The target was an HTH LytTR-type domain-containing protein from Clostridia.

Target sequence: MKINIEQSSLYNEVEITIKCNSIDESLEKLISSLRLYSSTISGKKDDKVYFLRPEDVLYFDTVDEKVFIYTADSIFETSLKLYEIEERFIGTSIIRVNKSTVLNLIKIDYVSPLLNGRIQAVLQNGEKVIISRQYVSAFKKKLGF

Starting binder sequence: NPIDEEMERMLEELLREFEALYEKYKARYRRYVAEGQPEAAIQDAAWQWRLAARVVENLRIEIAELKAKRAQ

Predicted structure:
Amino acid sequence: MKINIEQSSLYNEVEITIKCNSIDESLEKLISSLRLYSSTISGKKDDKVYFLRPEDVLYFDTVDEKVFIYTADSIFETSLKLYEIEERFIGTSIIRVNKSTVLNLIKIDYVSPLLNGRIQAVLQNGEKVIISRQYVSAFKKKLGF
Amino acid sequence: NPIDEEMERMLEELLREFEALYEKYKARYRRYVAEGQPEAAIQDAAWQWRLAARVVENLRIEIAELKAKRAQ
């Protein structure tokens, strides 16, 4: 892999260009990591606005038509809707797993089956999230089944 | 108990699937390290391998507990 770094006052923002014959699985993971690094999500807690790194997020959920962001330490409210979160993180480990939840798969500790074709995910902080039947296929595909 | 029998079959099926993932990502991790692949790809393979290992361990425990319950 060749890496070229060009620093100039002509650039107003960081630009990353990938030139290759094809995008294999290894390169896809690199691109996914770059998308997570380059993204921030604003969340509100105690009337303060925080800028959150996606890699610190456990999951997003909807409660009473509001969307919340869960990290290991805190819960934040966001103005983003779940579908907007899903769209922003296409191609990453952050995916929809049921009608009310978008989960960061990197935060899963383990999974076990439930009745009716569902899967329970236990997160690294011990919280539990249900992967509902209609999302199990996408979940398994993301893991490489 | 019919419910326990169905749960055992589901656990065993999921166990077989994650055992296959365990071997897949163990081999991928070792290959990626040897090839000098990007750090993000190596870490993803390592994470997938560790996840499969934890899932396999937990499913084996759940199956053993359910089999002991059914033998009573």

All structures, and the direction of every change in binding, were computed predictions that no measurement confirmed.

Step 1 changed binder alanine 41 to leucine, in helix 2, where the alanine rested against target Ser26. Predicted binding was weaker, and the starting design remained the parent. Leu41 also reached target Lys29 and Leu30, while binder Arg28 came close to Lys29. Crowding, or repulsion between those positive charges, may have outweighed the added packing.

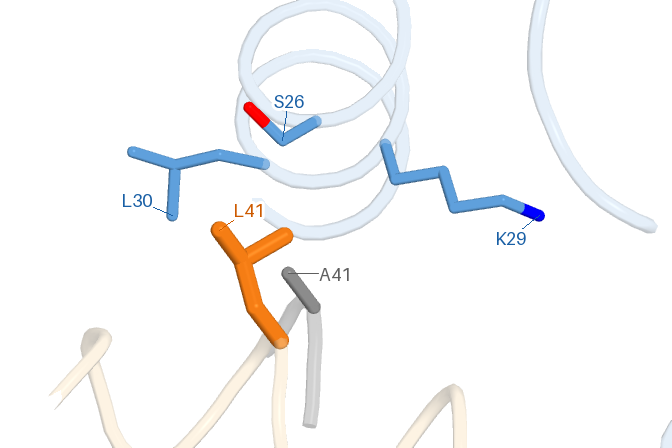
Binder alanine 41 to leucine, with the old side chain gray, the new one orange, and target Ser26, Lys29 and Leu30 blue. The close-ups each come from a single predicted structure, whose polar contacts are dashed; only those that persist from model to model count as bonds in the text.

Step 2 combined methionine 7 to isoleucine with asparagine 58 to glutamate. The old residues lay against target Leu115 and Tyr110, respectively. The variant scored far below the parent. It could not be placed reliably on the target, so the effects of branching and added charge could not be separated.

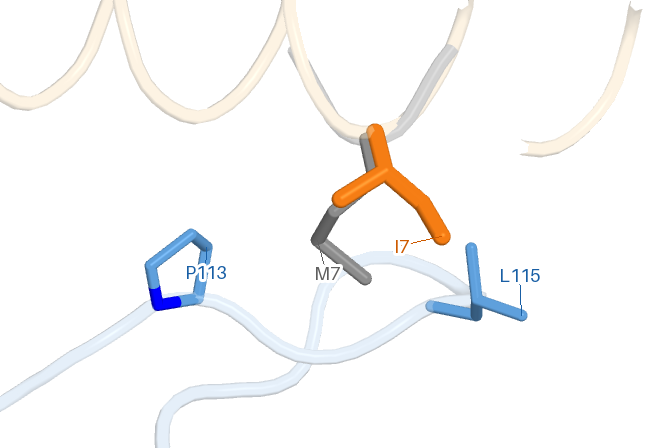
Methionine 7 to isoleucine, overlaid on the parent's pose, with target Pro113 and Leu115.

Step 3 changed phenylalanine 18 to valine in helix 1, where the ring sat among target Val111, Leu143 and Phe145. Predicted affinity decreased sharply. No dependable complex emerged; valine was probably too short to fill this hydrophobic patch.

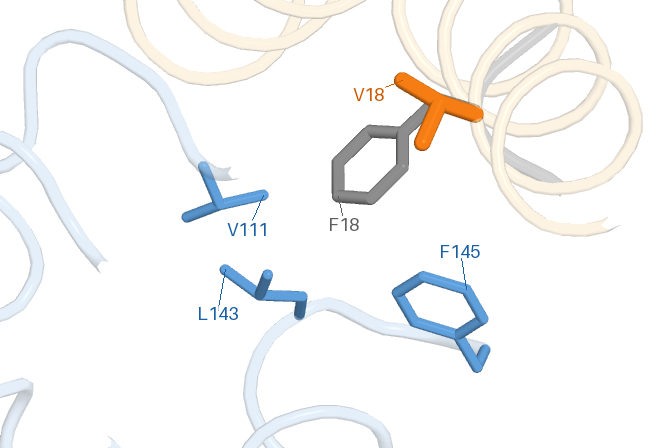
Phenylalanine 18 to valine, overlaid on the parent's pose, with target Val111, Leu143 and Phe145.

Step 4 changed alanine 41 to glutamine, again at the contact with target Ser26. The edit was predicted to be strongly deleterious, and the binding geometry became uncertain. Together with leucine, it suggested that this site had little room for a longer side chain, polar or not.

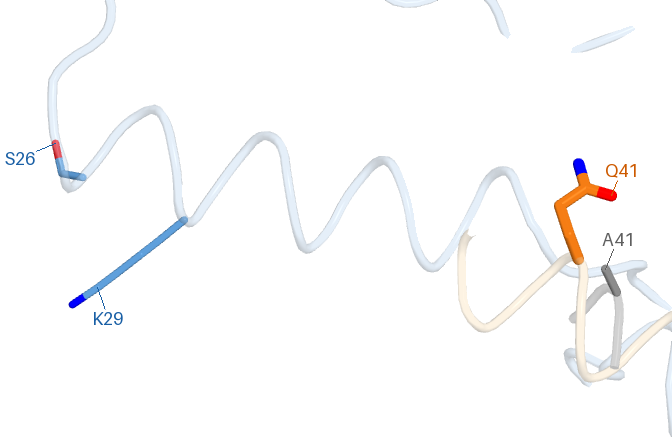
Alanine 41 to glutamine beside target Ser26 and Lys29.

Step 5 paired leucine 51 to tyrosine with glutamate 62 to histidine in helix 2. Leu51 touched target Ile108, whereas Glu62 only grazed target Ser112. Predicted binding was much weaker, with no trustworthy placement. The tyrosine ring may have been too bulky, although the histidine could also have contributed.

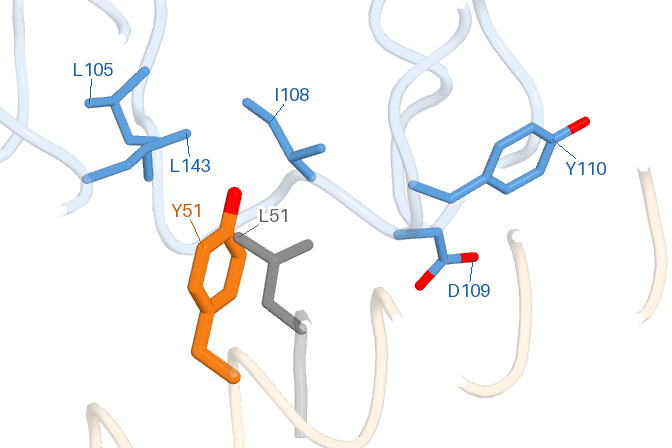
Leucine 51 to tyrosine among target Leu105, Ile108, Asp109, Tyr110 and Leu143.

Step 6 changed leucine 11 to lysine in helix 1, where the leucine leaned on target Pro113. This variant scored far above the parent and replaced it. Lys11 kept the proline contact and added a hydrogen bond to target Ser112. Its hydrocarbon stem apparently did the leucine's job while its amine supplied a polar partner.

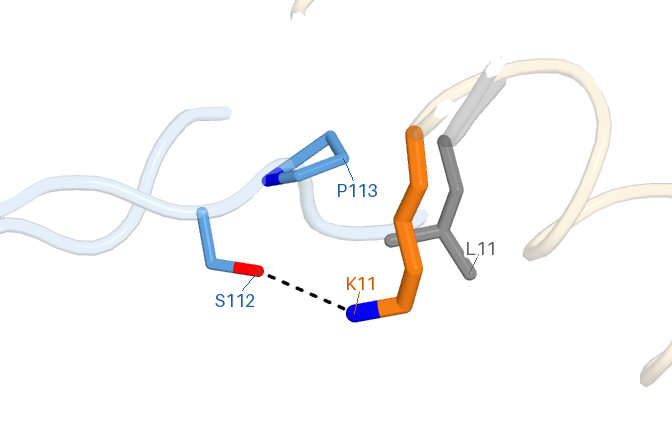
Leucine 11 to lysine beside target Ser112 and Pro113.

Step 7 introduced methionine 10 to leucine and asparagine 58 to glutamine. Met10 touched target Pro113 and Leu115, and Asn58 touched target Tyr110. Predicted affinity increased, and both edits were carried forward. Leu10 retained only Pro113, Gln58 stayed on Tyr110, and binder Met7 reached target Leu114. Binder Arg54 gained Tyr110 but lost packing against target Asp109 and hydrogen bonds to the target backbone at Ile108 and Asp109. The helices may have settled into a better fit, though this step isolated neither edit.

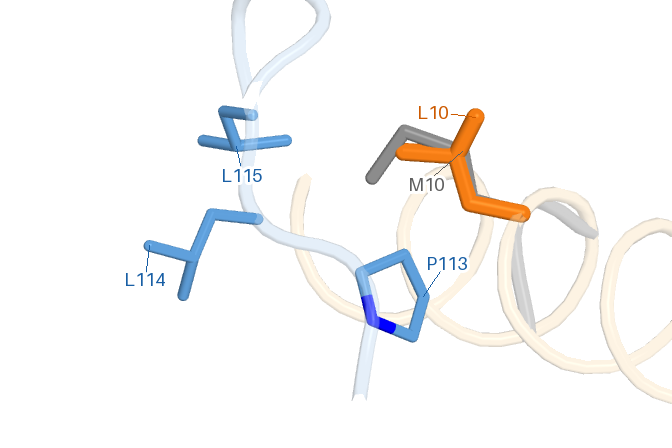
Methionine 10 to leucine, with the old binder overlaid on the new pose, near target Pro113, Leu114 and Leu115.

Step 8 combined glutamate 17 to glycine with glutamine 48 to aspartate. Glu17 formed a salt bridge with target Lys140 and lay against target Phe145; Gln48 brushed target Lys142 and Leu143. The pair was expected to reduce affinity greatly. No reliable complex was available to explain this, but a lost salt bridge, a helix loosened by glycine and an acid near backbone carbonyls were all plausible causes.

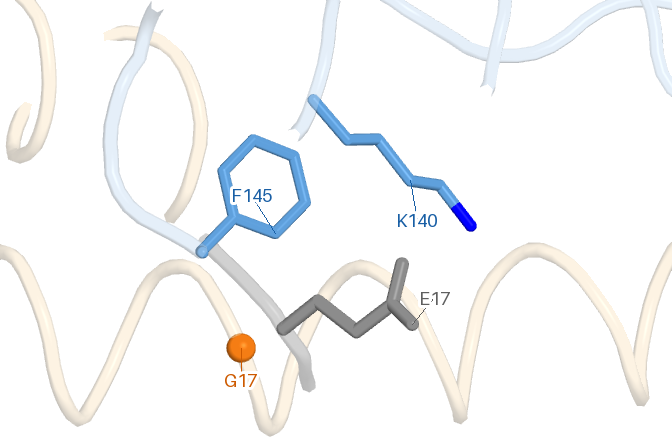
Glutamate 17 to glycine opposite target Lys140 and Phe145.

Step 9 changed proline 38 to phenylalanine in the loop and valine 55 to leucine in helix 2. Pro38 scarcely reached target Met1 and Ser26, while Val55 sat against target Tyr110 and Val111. The variant scored far below the parent. Phe38 met target Met1, Leu27 and Leu30, but Leu55 kept only Val111. Binder Leu14, Ala40 and Arg54 lost their packing against target Ser112, Leu30 and Tyr110, respectively. Either larger residue might have shifted the binder out of register.

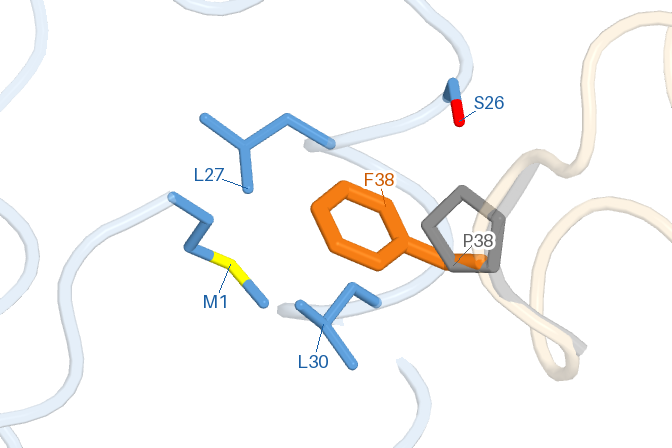
Proline 38 to phenylalanine near target Met1, Ser26, Leu27 and Leu30.

Step 10 changed alanine 53 to glycine at a helix 2 position with no persistent target contact. The edit was predicted to be neutral and was not kept. Gly53 likewise had no partner, which probably explained the tolerance. Binder Arg54 traded target Tyr110 for its earlier contacts with target Ile108 and Asp109.

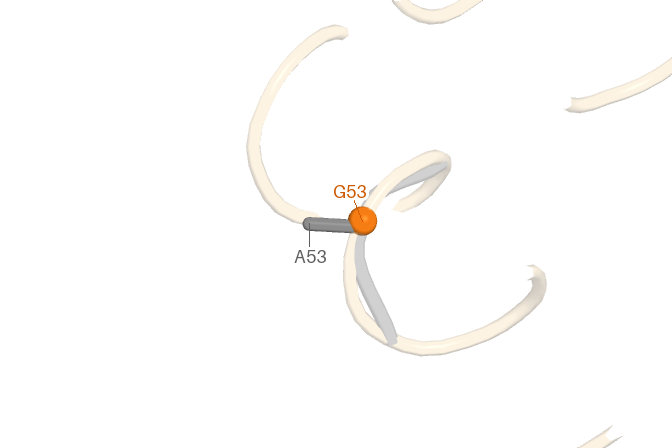
Alanine 53 to glycine, with no target residue near enough to draw.

Step 11 paired glutamine 48 to lysine with valine 55 to threonine. Gln48 lightly touched target Lys142 and Leu143, and Val55 contacted target Tyr110 and Val111. Predicted binding was stronger, and this variant became the parent. Both new residues hydrogen-bonded to the target backbone, Lys48 at Lys142 and Thr55 at Val111, where packing also persisted. Binder Leu21 and Tyr25 gained packing against target Leu143, as did binder Leu51 against target Ile108. Lysine's reach and threonine's hydroxyl, on a valine-sized frame, may both have helped, but their shares were unresolved.

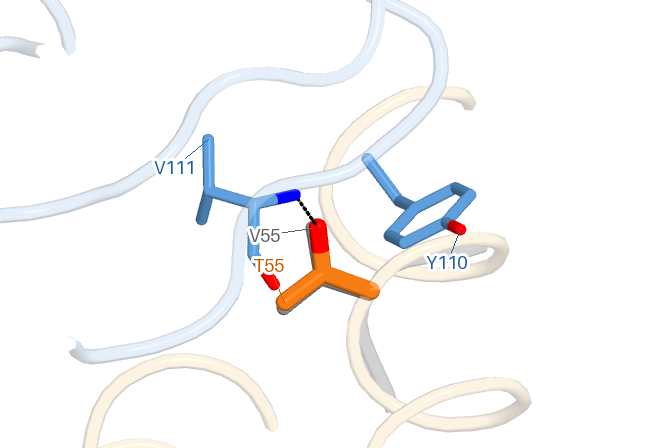
Valine 55 to threonine beside target Tyr110 and Val111.

Step 12 returned glutamine 58 to asparagine at the contact with target Tyr110. Predicted affinity was essentially unchanged, and the parent kept Gln58. Asn58 still met the tyrosine, although binder Arg54 lost it and binder Leu59 lost target Ser112. Either amide seemed adequate, hinting that Leu10 had mattered more in step 7.

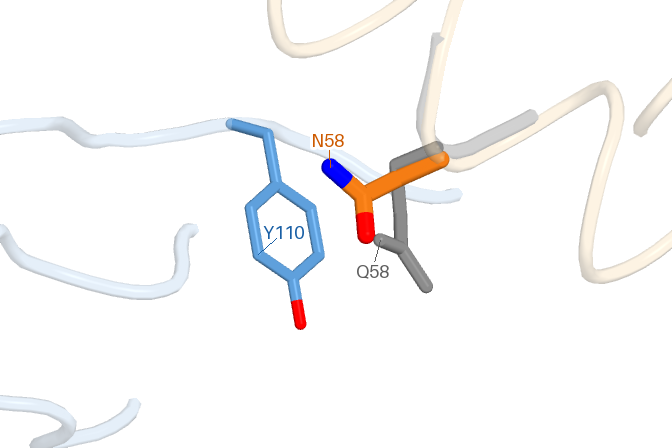
Glutamine 58 to asparagine against target Tyr110.

Step 13 changed tyrosine 32 to threonine in helix 1. Tyr32 had touched target Ser26 in the starting design but had no stable partner in the parent. The variant scored level with the parent and was set aside. Thr32 made no lasting contact either, so the ring appeared dispensable.

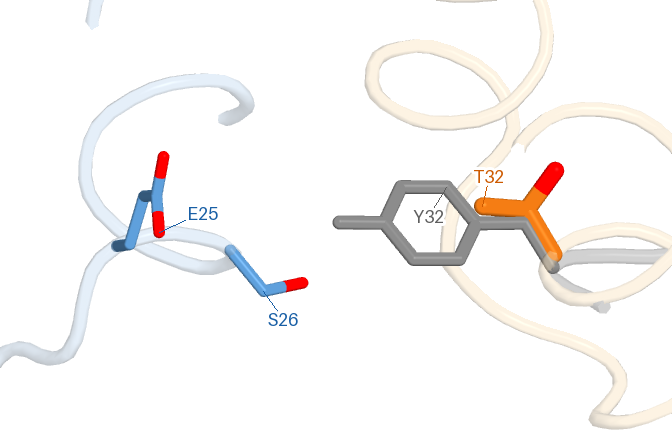
Tyrosine 32 to threonine near target Glu25 and Ser26.

Step 14 combined alanine 41 to glycine with arginine 54 to leucine. Ala41 no longer touched the target consistently, while Arg54 lay against target Asp109 and Tyr110 and formed a salt bridge with the aspartate. Predicted binding held steady, and neither edit was retained. Leu54 touched Asp109, and binder Arg50 took over the salt bridge, possibly compensating. Binder Trp47 and Thr55 also gained contacts with target Ser93 and Tyr110, respectively.

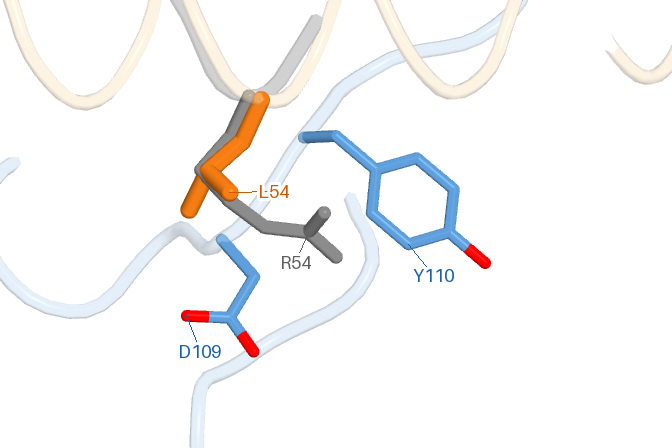
Arginine 54 to leucine beside target Asp109 and Tyr110.

Step 15 changed glutamate 6 to aspartate, where helix 1 just skimmed target Leu115. The edit was expected to have little effect on affinity, and the parent stood. Asp6 had no regular contact, suggesting that the marginal one had contributed little.

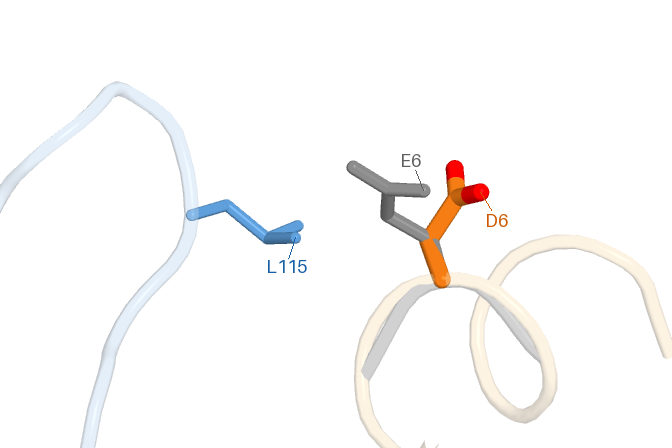
Glutamate 6 to aspartate near target Leu115.

Step 16 introduced glutamine 37 to lysine in the loop and alanine 40 to glutamate in helix 2. Neither old residue held a target contact in the parent. The pair was predicted to be neutral and was not adopted. Neither new charge found a consistent partner on the target, probably because this end of the binder lay outside the main interface.

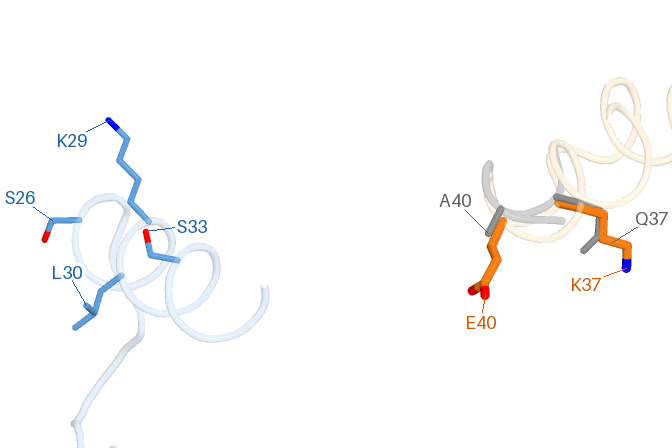
Alanine 40 to glutamate and glutamine 37 to lysine, with target Ser26, Lys29, Leu30 and Ser33.

Step 17 changed tyrosine 32 to aspartate, again replacing a ring without a stable target contact. Predicted affinity stayed about the same, and Tyr32 remained. Asp32 was also unengaged, consistent with the tolerance seen for threonine.

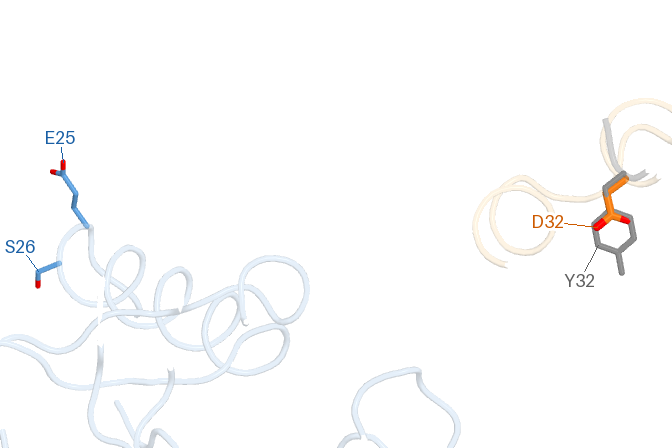
Tyrosine 32 to aspartate near target Glu25 and Ser26.

Step 18 paired leucine 14 to methionine with leucine 51 to alanine. Leu14 rested on target Ser112 and Pro113, and Leu51 on target Ile108, Tyr110 and Leu143. The variant scored on a par with the parent and did not replace it. Met14 added target Val111 and Ile119, whereas Ala51 only grazed target Asp109. A gain at one site may have offset a loss at the other, but neither edit was tested alone.

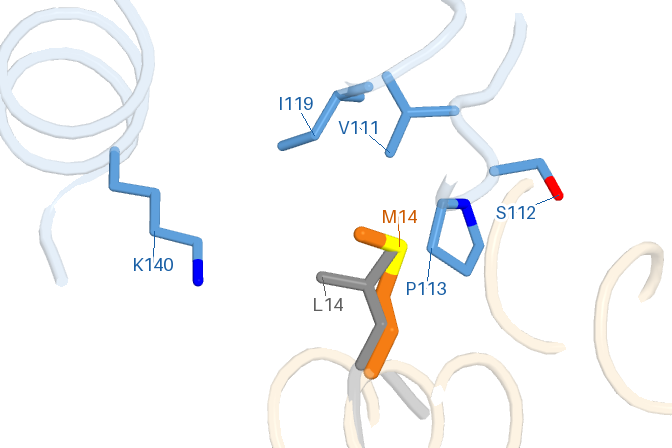
Leucine 14 to methionine among target Val111, Ser112, Pro113, Ile119 and Lys140.

The best design overall came from step 11 and carried Leu10, Lys11, Lys48, Thr55 and Gln58. Its complex was modelled with confidence, and its predicted binding was far stronger than that of the starting design.

Final binder sequence: NPIDEEMERLKEELLREFEALYEKYKARYRRYVAEGQPEAAIQDAAWKWRLAARTVEQLRIEIAELKAKRAQ

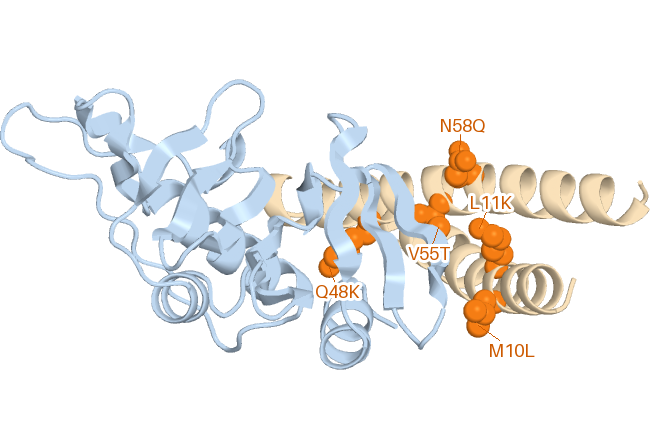
The final complex, with the target pale blue, the binder pale orange, and side chains that differ from the start as orange spheres.

The predictions favored hydrophobic coverage of two target regions. Binder Met7, Leu10 and Leu14 followed the target strand from Ser112 to Leu115, while binder Phe18, Leu21, Tyr25, Trp47 and Leu51 gathered around target Leu143. The clearest case for a large hydrophobic side chain was position 18; positions 21, 25 and 47 were never varied.

Around that core, the predictions favored polar groups within reach of a partner, above all binder Lys11 at target Ser112, and Lys48 with Thr55 along the target backbone. The best model also kept an acid at binder position 17 for target Lys140, an arginine near target Asp109, and an amide at binder position 58 against target Tyr110. Binder positions 6, 32, 37, 40 and 53 tolerated the edits tried.

The predictions argued against shrinking binder Phe18 or enlarging Ala41. With less certainty, because the edits came in pairs, they also disfavored binder Ile7 with Glu58, Tyr51 with His62, Gly17 with Asp48, and Phe38 with Leu55.